Editing a minibinder against a methyltransferase

The target is a methyltransferase, with this sequence: MKLNVGCGNHRTDGWTNMDIERNDEVKPDIQGDLMDLPDEIQGVTHVYLGHVLEHLALGTIAPALSKLWERCVPGVEIAVVGPDCDRARALDRAGRLYGIKLQDVVHGAGRWANDVHLWECTPGRLERVLRRSGVQDVRHVSIASAELSAWPVTSRVDWQCAMIASLEAKP

The starting binder is: MDELRKFVKQIAALTRKSKNPELAEEYWRRAYRILDAYQEGDITFEELRRRMRRVIREFERKIEEED

The predicted pose of the binder on its target:
Amino acid sequence: MKLNVGCGNHRTDGWTNMDIERNDEVKPDIQGDLMDLPDEIQGVTHVYLGHVLEHLALGTIAPALSKLWERCVPGVEIAVVGPDCDRARALDRAGRLYGIKLQDVVHGAGRWANDVHLWECTPGRLERVLRRSGVQDVRHVSIASAELSAWPVTSRVDWQCAMIASLEAKP
Amino acid sequence: MDELRKFVKQIAALTRKSKNPELAEEYWRRAYRILDAYQEGDITFEELRRRMRRVIREFERKIEEED
């Protein structure tokens, strides 16, 4: 199972798409919550988390991910994309933050009731969250990296950061 | 959890209202430090609420001074 967590309106063929929402625009394969994984999520070989973790309470993320790893096979591959608030600030100061306001990168755009960010996502903080969940092999990669072509990345913009990781064994 | 999102929405609304981007960034960074402290277990939820209300009131006053 290749799991696309928080797929939104970007359902990707060849993946098991999961989202907490199901409506006319959001049509997941499984309606599910990362905080309370459906039992059918099993034998996971790939986990993609695209713009998901910043919407969750920071202290709840590592425990939830640790439970997700229990549903995965040894050697599971992991990719995470989120905002890079440090990069966004630097781009904004340079007049090169295009198509979005700095406050929307930081706070969320408010496009729906829960489009809010509960913590300021940066590469360092995102890496720490992943390591806290039990992942040791974590690499920060460029959002433009060709390594991301195998993952359901929907957009690639300068104010995003990406992590690629794997997990060989569970305690 | 709904109350954490409510606080972020309040800060975001004030940020959009402010005419001073540098001041707005100072206040939202203070707000996120309080959220982090709570989410890491350093302060209670009651202390979070008290500090967030103070930050919001101070930010509101600064915005009123912009007029």
């Amino acid at each position: 199972m290749k799991l696309n967590v928080g797929c939104g309106n970007h359902r990707t063929d060849g993946w098991t798409n999961m989202d907490i929402e199901r409506n006319d625009e959001v049509k997941p394969d499984i309606q599910g919550d990362l905080m309370d994984l459906p039992d059918e999520i099993q034998g996971v070989t790939h986990v993609y988390l695209g713009h998901v973790l910043e919407h969750l309470a920071l202290g709840t993320i590592a425990p939830a991910l640790s439970k997700l790893w229990e549903r995965c096979v040894p050697g599971v591959e992991i990719a995470v994309v989120g905002p890079d608030c440090d990069r966004a600030r630097a781009l904004d100061r340079a007049g090169r933050l295009y198509g979005i306001k700095l406050q929307d990168v930081v706070h969320g755009a408010g496009r729906w009731a829960n489009d809010v960010h509960l913590w300021e996502c940066t590469p360092g903080r995102l890496e720490r969250v992943l390591r806290r969940s039990g992942v040791q092999d974590v690499r920060h990669v460029s959002i433009a990296s060709a390594e991301l072509s195998a993952w359901p990345v929907t957009s690639r913009v300068d104010w995003q950061c990406a992590m690629i990781a794997s997990l060989e064994a569970k305690p | 959890m709904d109350e954490l999102r409510k606080f972020v929405k309040q800060i975001a609304a004030l940020t959009r209202k402010s005419k001073n981007p540098e001041l707005a960034e100072e206040y939202w960074r203070r707000a996120y430090r309080i959220l982090d402290a709570y989410q890491e277990g350093d302060i209670t939820f009651e202390e979070l609420r008290r500090r967030m209300r103070r930050v919001i009131r101070e930010f509101e006053r600064k915005i009123e001074e912009e007029d």

Every structure and every effect on binding described here comes from computation, not from an experiment.

1. When V8T, D36E and E40N are introduced into the starting binder, predicted binding declines. Binder V8, in helix 1, rests against target V116, whereas the more polar threonine only grazes that patch. In helix 2, E36 keeps the salt bridge to target R125 and also reaches target L58, while N40 loses a faint contact with L58. Poorer nonpolar packing at position 8 is a plausible cause, and the starting design remains the current lead.

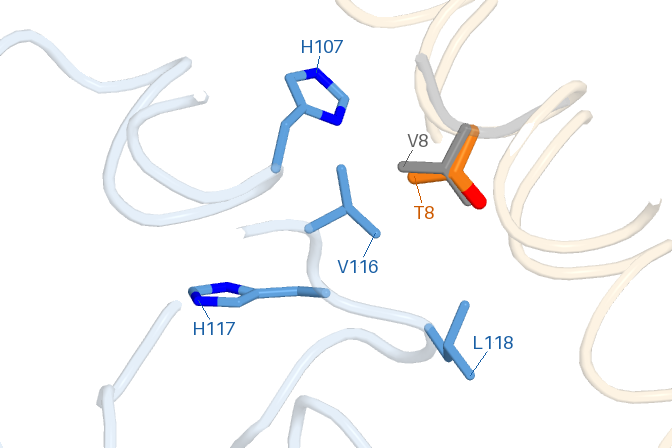
V8T beside target H107, V116, H117 and L118, with the old side chain in gray, the new one in orange and target residues in blue. Here and below, any dashes link polar atoms that lie close in one sampled model; only those that persist from model to model count as bonds in the text.

2. Now, when it comes to D36N, Q39L and E40K, predicted binding gets much worse, and the mutant cannot be placed reliably on the target. Asparagine lacks the charge that binder D36 pairs with target R125, and leucine cannot make the side-chain hydrogen bonds that Q39 offers the backbone of target L58 and L118. With K40 added, this stretch of helix 2 turns from acidic to basic, probably a poor match for the target's arginine.

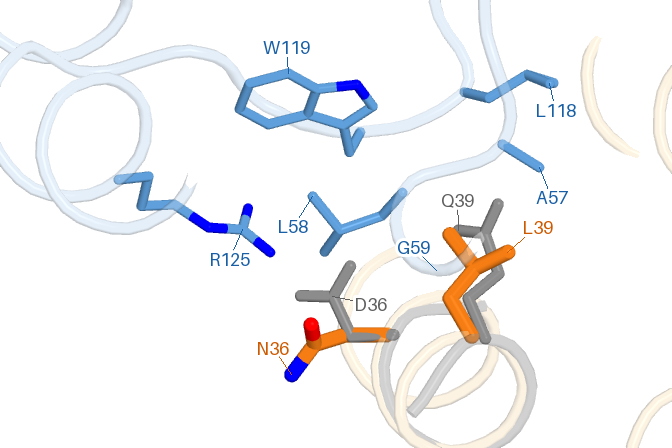
Q39L and D36N, laid onto the earlier design's pose, near target L58, L118 and R125.

3. The combination of W28T, R29K and L35M, all in helix 2, is expected to improve binding. Binder W28 lies across target L102, Q103, V106 and H107, and the smaller threonine keeps only H107. K29 now leans on target R89, despite their like charges, and M35 turns a glancing contact with target L118 into real packing. In helix 1, R5 trades its hydrogen bond to the target H55 backbone for one to N114, and V8 reaches target H107. Less bulk may let the helices seat better, though no edit can be credited alone. This mutant becomes the current lead.

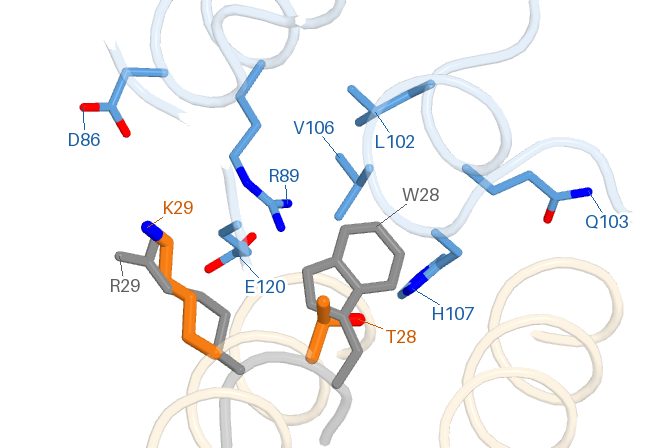
W28T and R29K among target R89, L102, Q103, V106, H107 and E120.

4. Given L4V, R16H and K29A, the mutant is expected to fall short of the current lead. V4 sits more snugly against target L118, but H16 only brushes target Q103, where arginine rested, and A29 is too short to reach target R89. Binder R5 also lets go of target N114, and M35 of L118. Removing the positive charge beside R89 apparently does not make up for these losses.

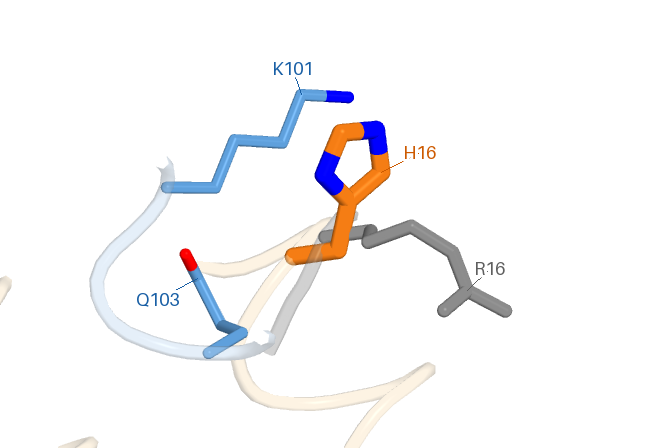
R16H next to target K101 and Q103.

5. If V8Y, R16T and K29Q are applied to the binder, predicted binding goes down sharply, with no dependable bound structure. Binder V8 fits against target H107 and V116, where a tyrosine ring may simply be too big. The other edits replace long basic side chains that lie against target Q103 and R89, so the blame may be shared.

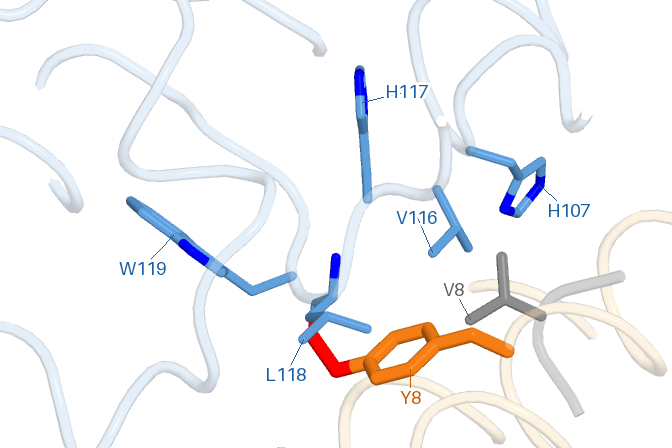
V8Y beside target H107, V116, H117, L118 and W119.

6. When V8L, Y32N and D36E are introduced into the current lead, modelled binding declines steeply and the binder's placement becomes uncertain. Binder Y32, in the middle of helix 2, hydrogen bonds to target H107 and the backbone of V106 and H117, while its ring nestles against L118, W119 and E120. Asparagine has neither that reach nor that surface, making it the leading suspect, although the longer side chains at 8 and 36 could contribute.

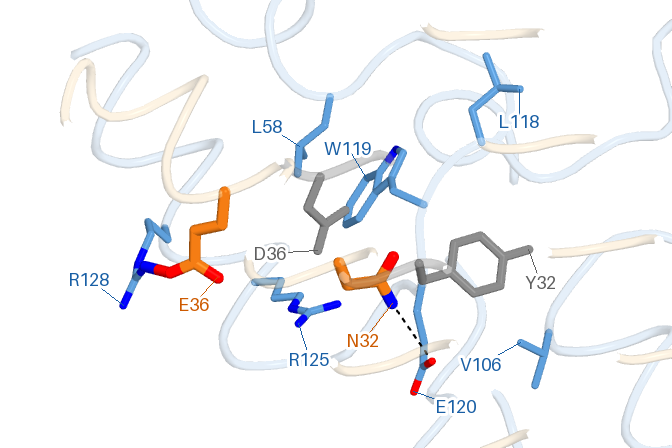
Y32N and D36E near target V106, L118, W119, E120 and R125.

7. As for L4M, A12F and E25S, predicted binding gets much worse. M4 grazes target L118 just as leucine does. F12 keeps the alanine's contact with target H107 and adds V116, but binder V8 loses H107 and R5 loses target N114, as if the ring displaces helix 1. In helix 2, S25 gives up the glutamate's contact with target R89 and its salt bridge to R93. Crowding and lost charge pairing could both matter.

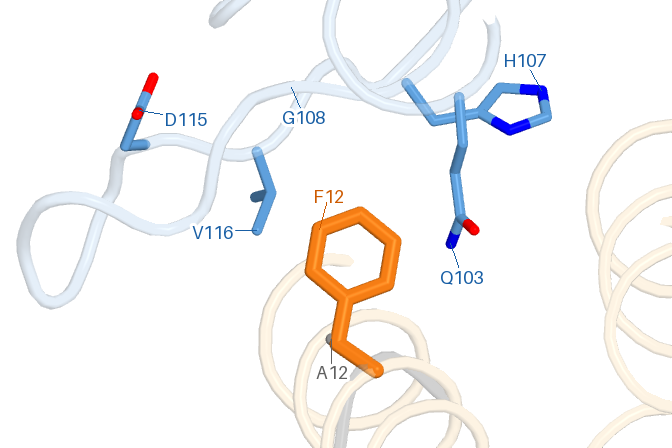
A12F near target Q103, H107 and V116, with the old binder laid onto the new pose.

8. Together, V8I, A12N and R16L are expected to weaken binding. Along helix 1, I8 holds target V116 but loses H107, N12 touches both target Q103 and H107, and L16 takes over the arginine's contact with Q103. Binder Y32 loses its hydrogen bond to target H107, and M35 comes off target L118. Larger residues at 8 and 12 may therefore disturb the fit of helix 2 as well.

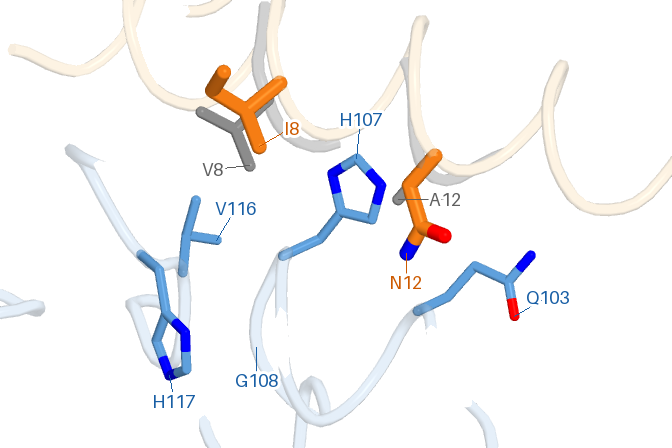
V8I and A12N beside target Q103, H107 and V116.

9. Given A37L, Q39M and F45L, the mutant is expected to surpass the current lead. M39 gives up the glutamine's hydrogen bonds to the target backbone and lies against target A57, L58 and L118, a nonpolar patch that should suit a flexible, greasy side chain. Binder K29 also gains a salt bridge to target E120. Neither position 37 nor position 45, in helix 3, makes a lasting target contact before or after, so any effect they have is probably indirect. All three edits are carried forward in the new current lead.

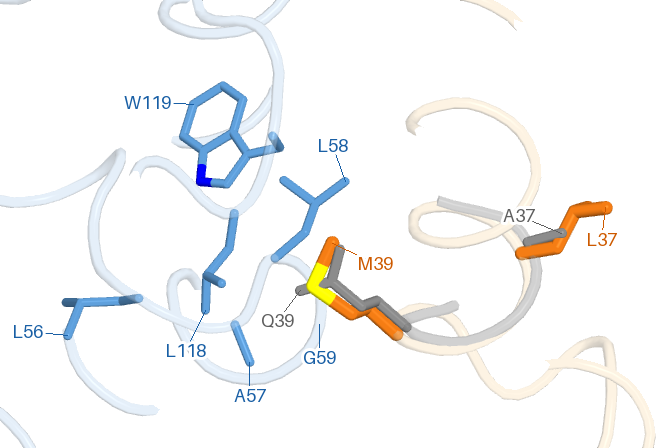
Q39M and A37L with target A57, L58, G59 and L118.

10. If L4M, A12T and M39W are applied, predicted binding goes down. M4 still only skims target L118. W39 covers the same patch as methionine and adds a hydrogen bond to the target L118 backbone, and T12 adds one to target H107. However, binder Y32 loses its own bond to H107, and K29 its salt bridge to target E120. The new hydrogen bonds seem to come at the expense of existing interactions.

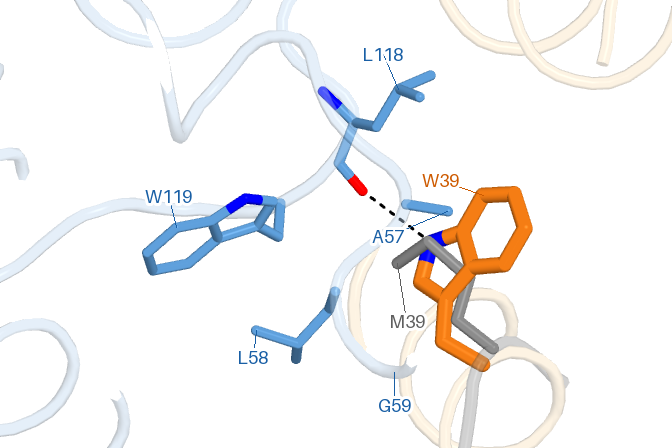
M39W against target A57, L58 and L118.

11. When L4V, T15Y and E40Q are introduced, predicted binding declines markedly. Y15, in helix 1, settles against target L102 and Q103, where threonine makes little contact, and V4 stays marginal at target L118. In the current lead, binder E40 rests on target L58 and forms a salt bridge with R132. Neutral glutamine loses the bridge and most of that packing, while binder M35 slips off target L118. The missing charge is a reasonable suspect, though the bulky tyrosine is not cleared.

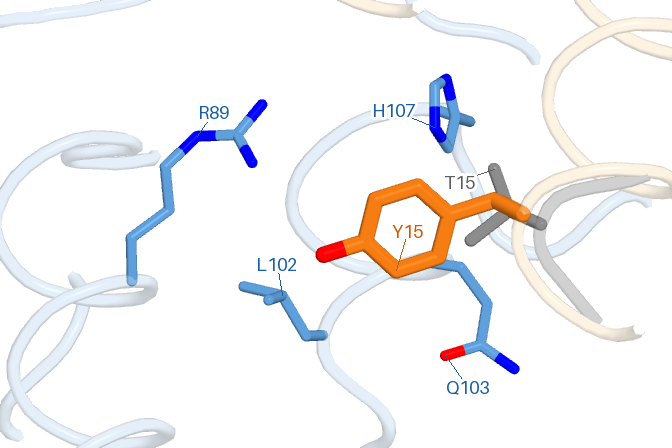
T15Y near target R89, L102, Q103 and H107.

12. With K9R, Y32W and D36E, predicted binding gets far worse, and no trustworthy complex emerges. Tryptophan is aromatic, but it is wider than binder Y32 and lacks the hydroxyl, so it probably cannot reproduce the bonding around target V106, H107 and H117. The other edits preserve charge but lengthen K9, which bonds to the target A113 backbone, and D36, the partner of target R125.

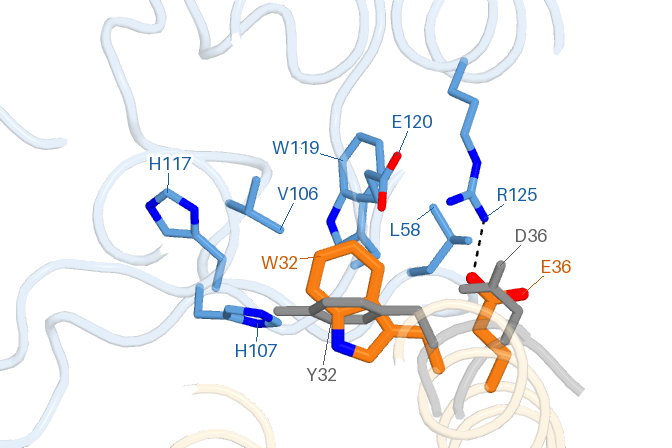
Y32W and D36E among target V106, H107, H117, W119, E120 and R125.

13. The set T15N, E25R and Y32Q is expected to weaken binding severely, leaving the binding mode unresolved. Binder T15 has little contact to lose. E25, however, pairs with target R89 and R93, which should repel an arginine, and glutamine at 32 removes the ring that lies against target L118 and W119. Either change could be enough.

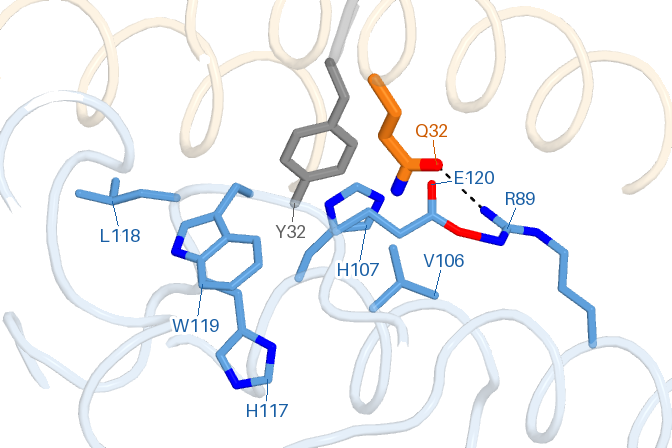
Y32Q near target V106, H107, H117, L118, W119 and E120.

14. Given R5N, I11T and D36G, the mutant is expected to fall well short of the current lead. N5 still touches target V116 but no longer bonds to N114, while T11, like isoleucine, hardly meets target H107. G36 removes the salt bridge to target R125, and glycine may also loosen the helix. Elsewhere, binder E25 loses its bridge to target R93 and M35 its packing with L118, which suggests that the damage spreads along helix 2.

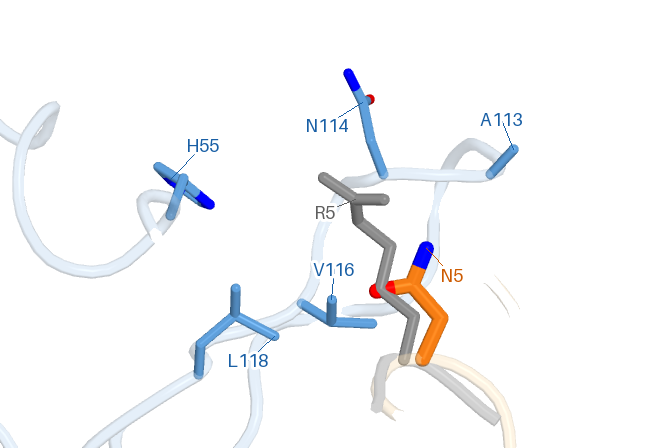
R5N beside target H55, A113, N114, V116 and L118.

15. If M1Y, E25I and D36G are applied, predicted binding drops steeply and the model finds no convincing docked arrangement. Binder E25 and D36 pair with target arginines, R89 and R93 for the former and R125 for the latter, and neither isoleucine nor glycine can stand in. That seems the likeliest explanation, although tyrosine also replaces the N-terminal methionine that lies on target A57 and L118.

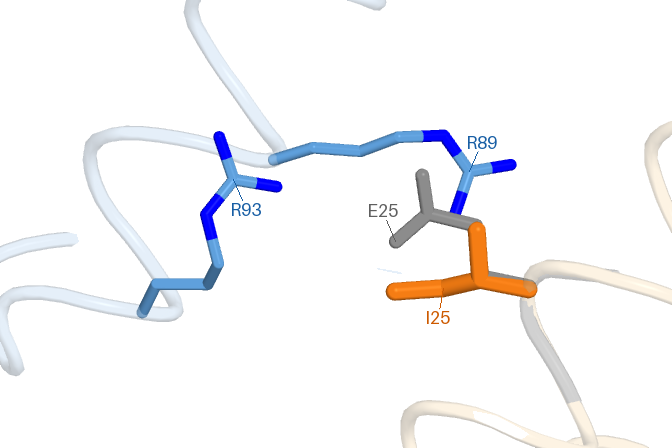
E25I, laid onto the earlier design's pose, facing target R89 and R93.

16. When L4K, K9M and Y32I are introduced into the current lead, predicted binding declines heavily, again without a reliable structure. Isoleucine offers nonpolar surface but none of the side-chain hydrogen bonds of binder Y32. Methionine likewise lacks the amine that K9 presents to the target A113 backbone, and K4 puts a charge near the nonpolar target L118. Each is a plausible liability.

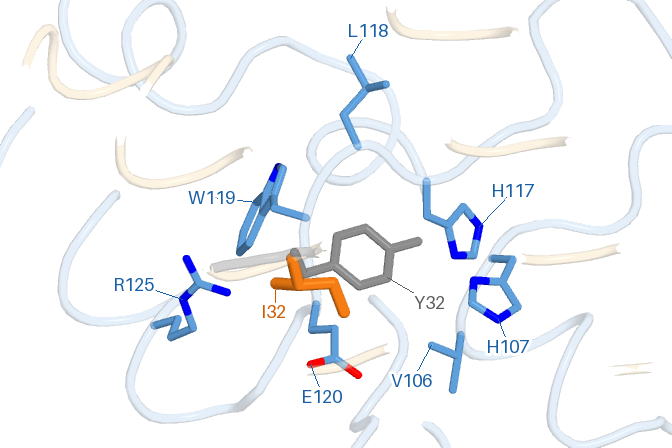
Y32I, laid onto the earlier design's pose, among target V106, H107, H117, L118, W119 and E120.

17. Now, when it comes to R5Q, A12T and R16K, predicted binding gets worse. Q5 keeps target V116 but loses N114, and K16 only skims target Q103, suggesting that arginine's reach helps at both positions. As in mutant 10, T12 hydrogen bonds to target H107 while binder Y32 loses that bond and K29 loses its bridge to target E120. The repeat hints that threonine competes with the tyrosine for the histidine.

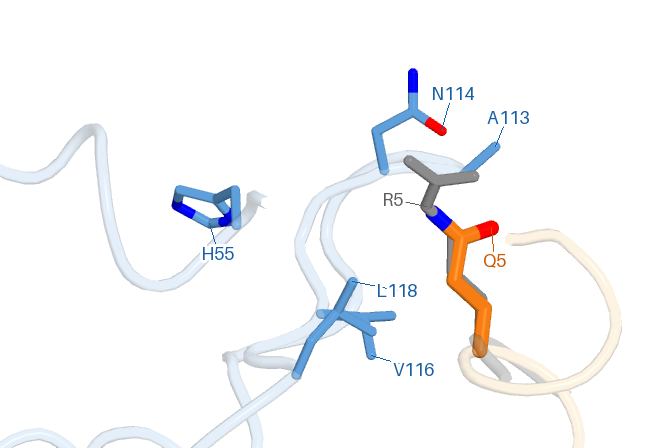
R5Q near target H55, A113, N114, V116 and L118.

18. The edits R16K, E25D and Y32H are expected to weaken binding greatly, and the mutant's position on the target is uncertain. Each looks conservative, but each shortens a contacting side chain. Aspartate may struggle to reach target R89 and R93, and histidine probably cannot span the distance to the target V106 and H117 backbone. R16K also appears in the milder mutant 17, which points toward the other two edits.

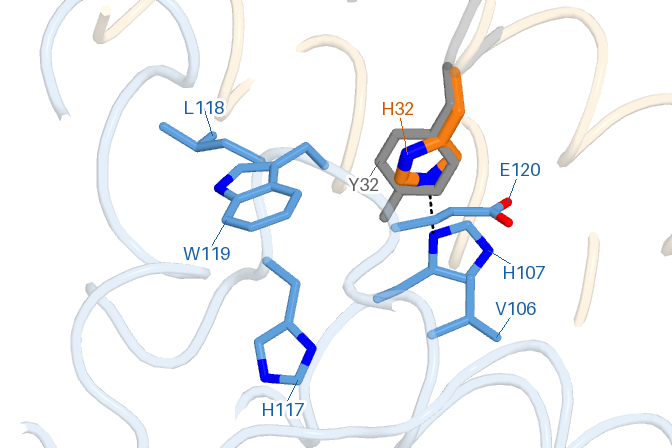
Y32H beside target V106, H107, H117, L118, W119 and E120.

19. Given L4Y, K9A and R16Q, the mutant is expected to fall far short of the current lead, with no credible bound model. Alanine removes the side chain with which binder K9 reaches target V116 and the A113 backbone. Glutamine shortens the residue facing target Q103, and tyrosine adds bulk near target L118. Helix 2 is unedited, so changes in helix 1 alone appear able to unsettle the interface.

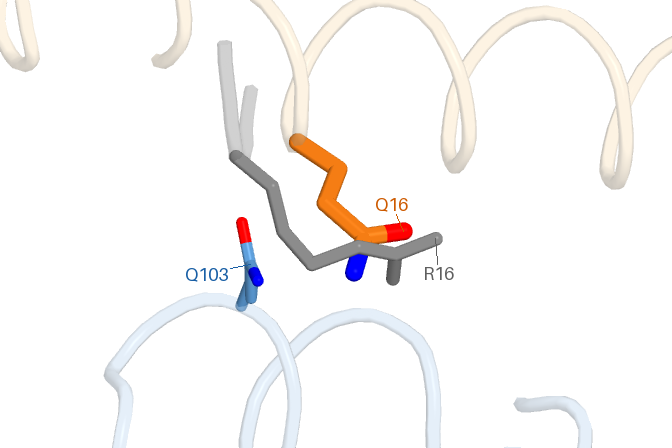
R16Q next to target Q103.

The best design overall is mutant 9, which carries W28T, R29K, L35M, A37L, Q39M and F45L. Its interface is modelled with confidence, and it is predicted to bind far better than the starting design. Its sequence is: MDELRKFVKQIAALTRKSKNPELAEEYTKRAYRIMDLYMEGDITLEELRRRMRRVIREFERKIEEED

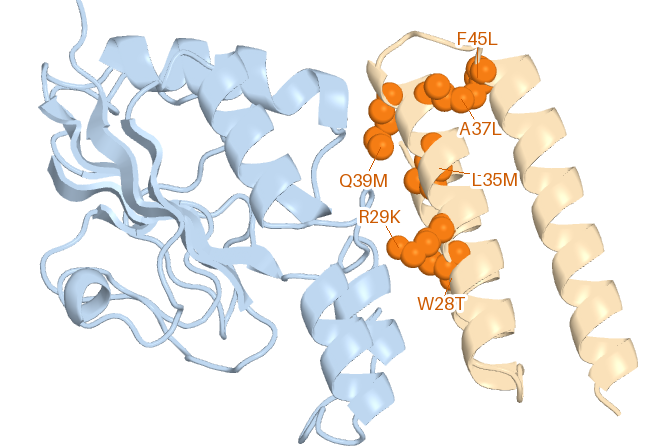
The whole final complex, with the target in pale blue, the binder in pale orange and the side chains that differ from the start as orange spheres.

So what does this target want? Since the edits always come in groups, these preferences are inferences. The predictions favor a tyrosine at binder position 32, bonding to target V106, H107 and H117 and lying against L118, W119 and E120. Every mutant that replaces it loses a dependable bound structure. They also favor acids along the same helix, with E25 facing target R89 and R93, D36 facing R125 and E40 facing R132. Methionines at 35 and 39 suit the nonpolar patch of target A57, L58 and L118, which binder M1 also touches. A compact T28 by target H107 and a K29 able to reach target E120 complete helix 2.

On helix 1, the predictions favor small nonpolar residues, V8 and A12, against target H107 and V116. Around them go long basic side chains, with R5 reaching target N114, K9 the A113 backbone and R16 Q103. They argue against added bulk at binder positions 8 and 12, neutralizing or reversing the acids, shortening the basic residues of helix 1, and gaining a new contact at the cost of the hydrogen bonds made by binder Y32.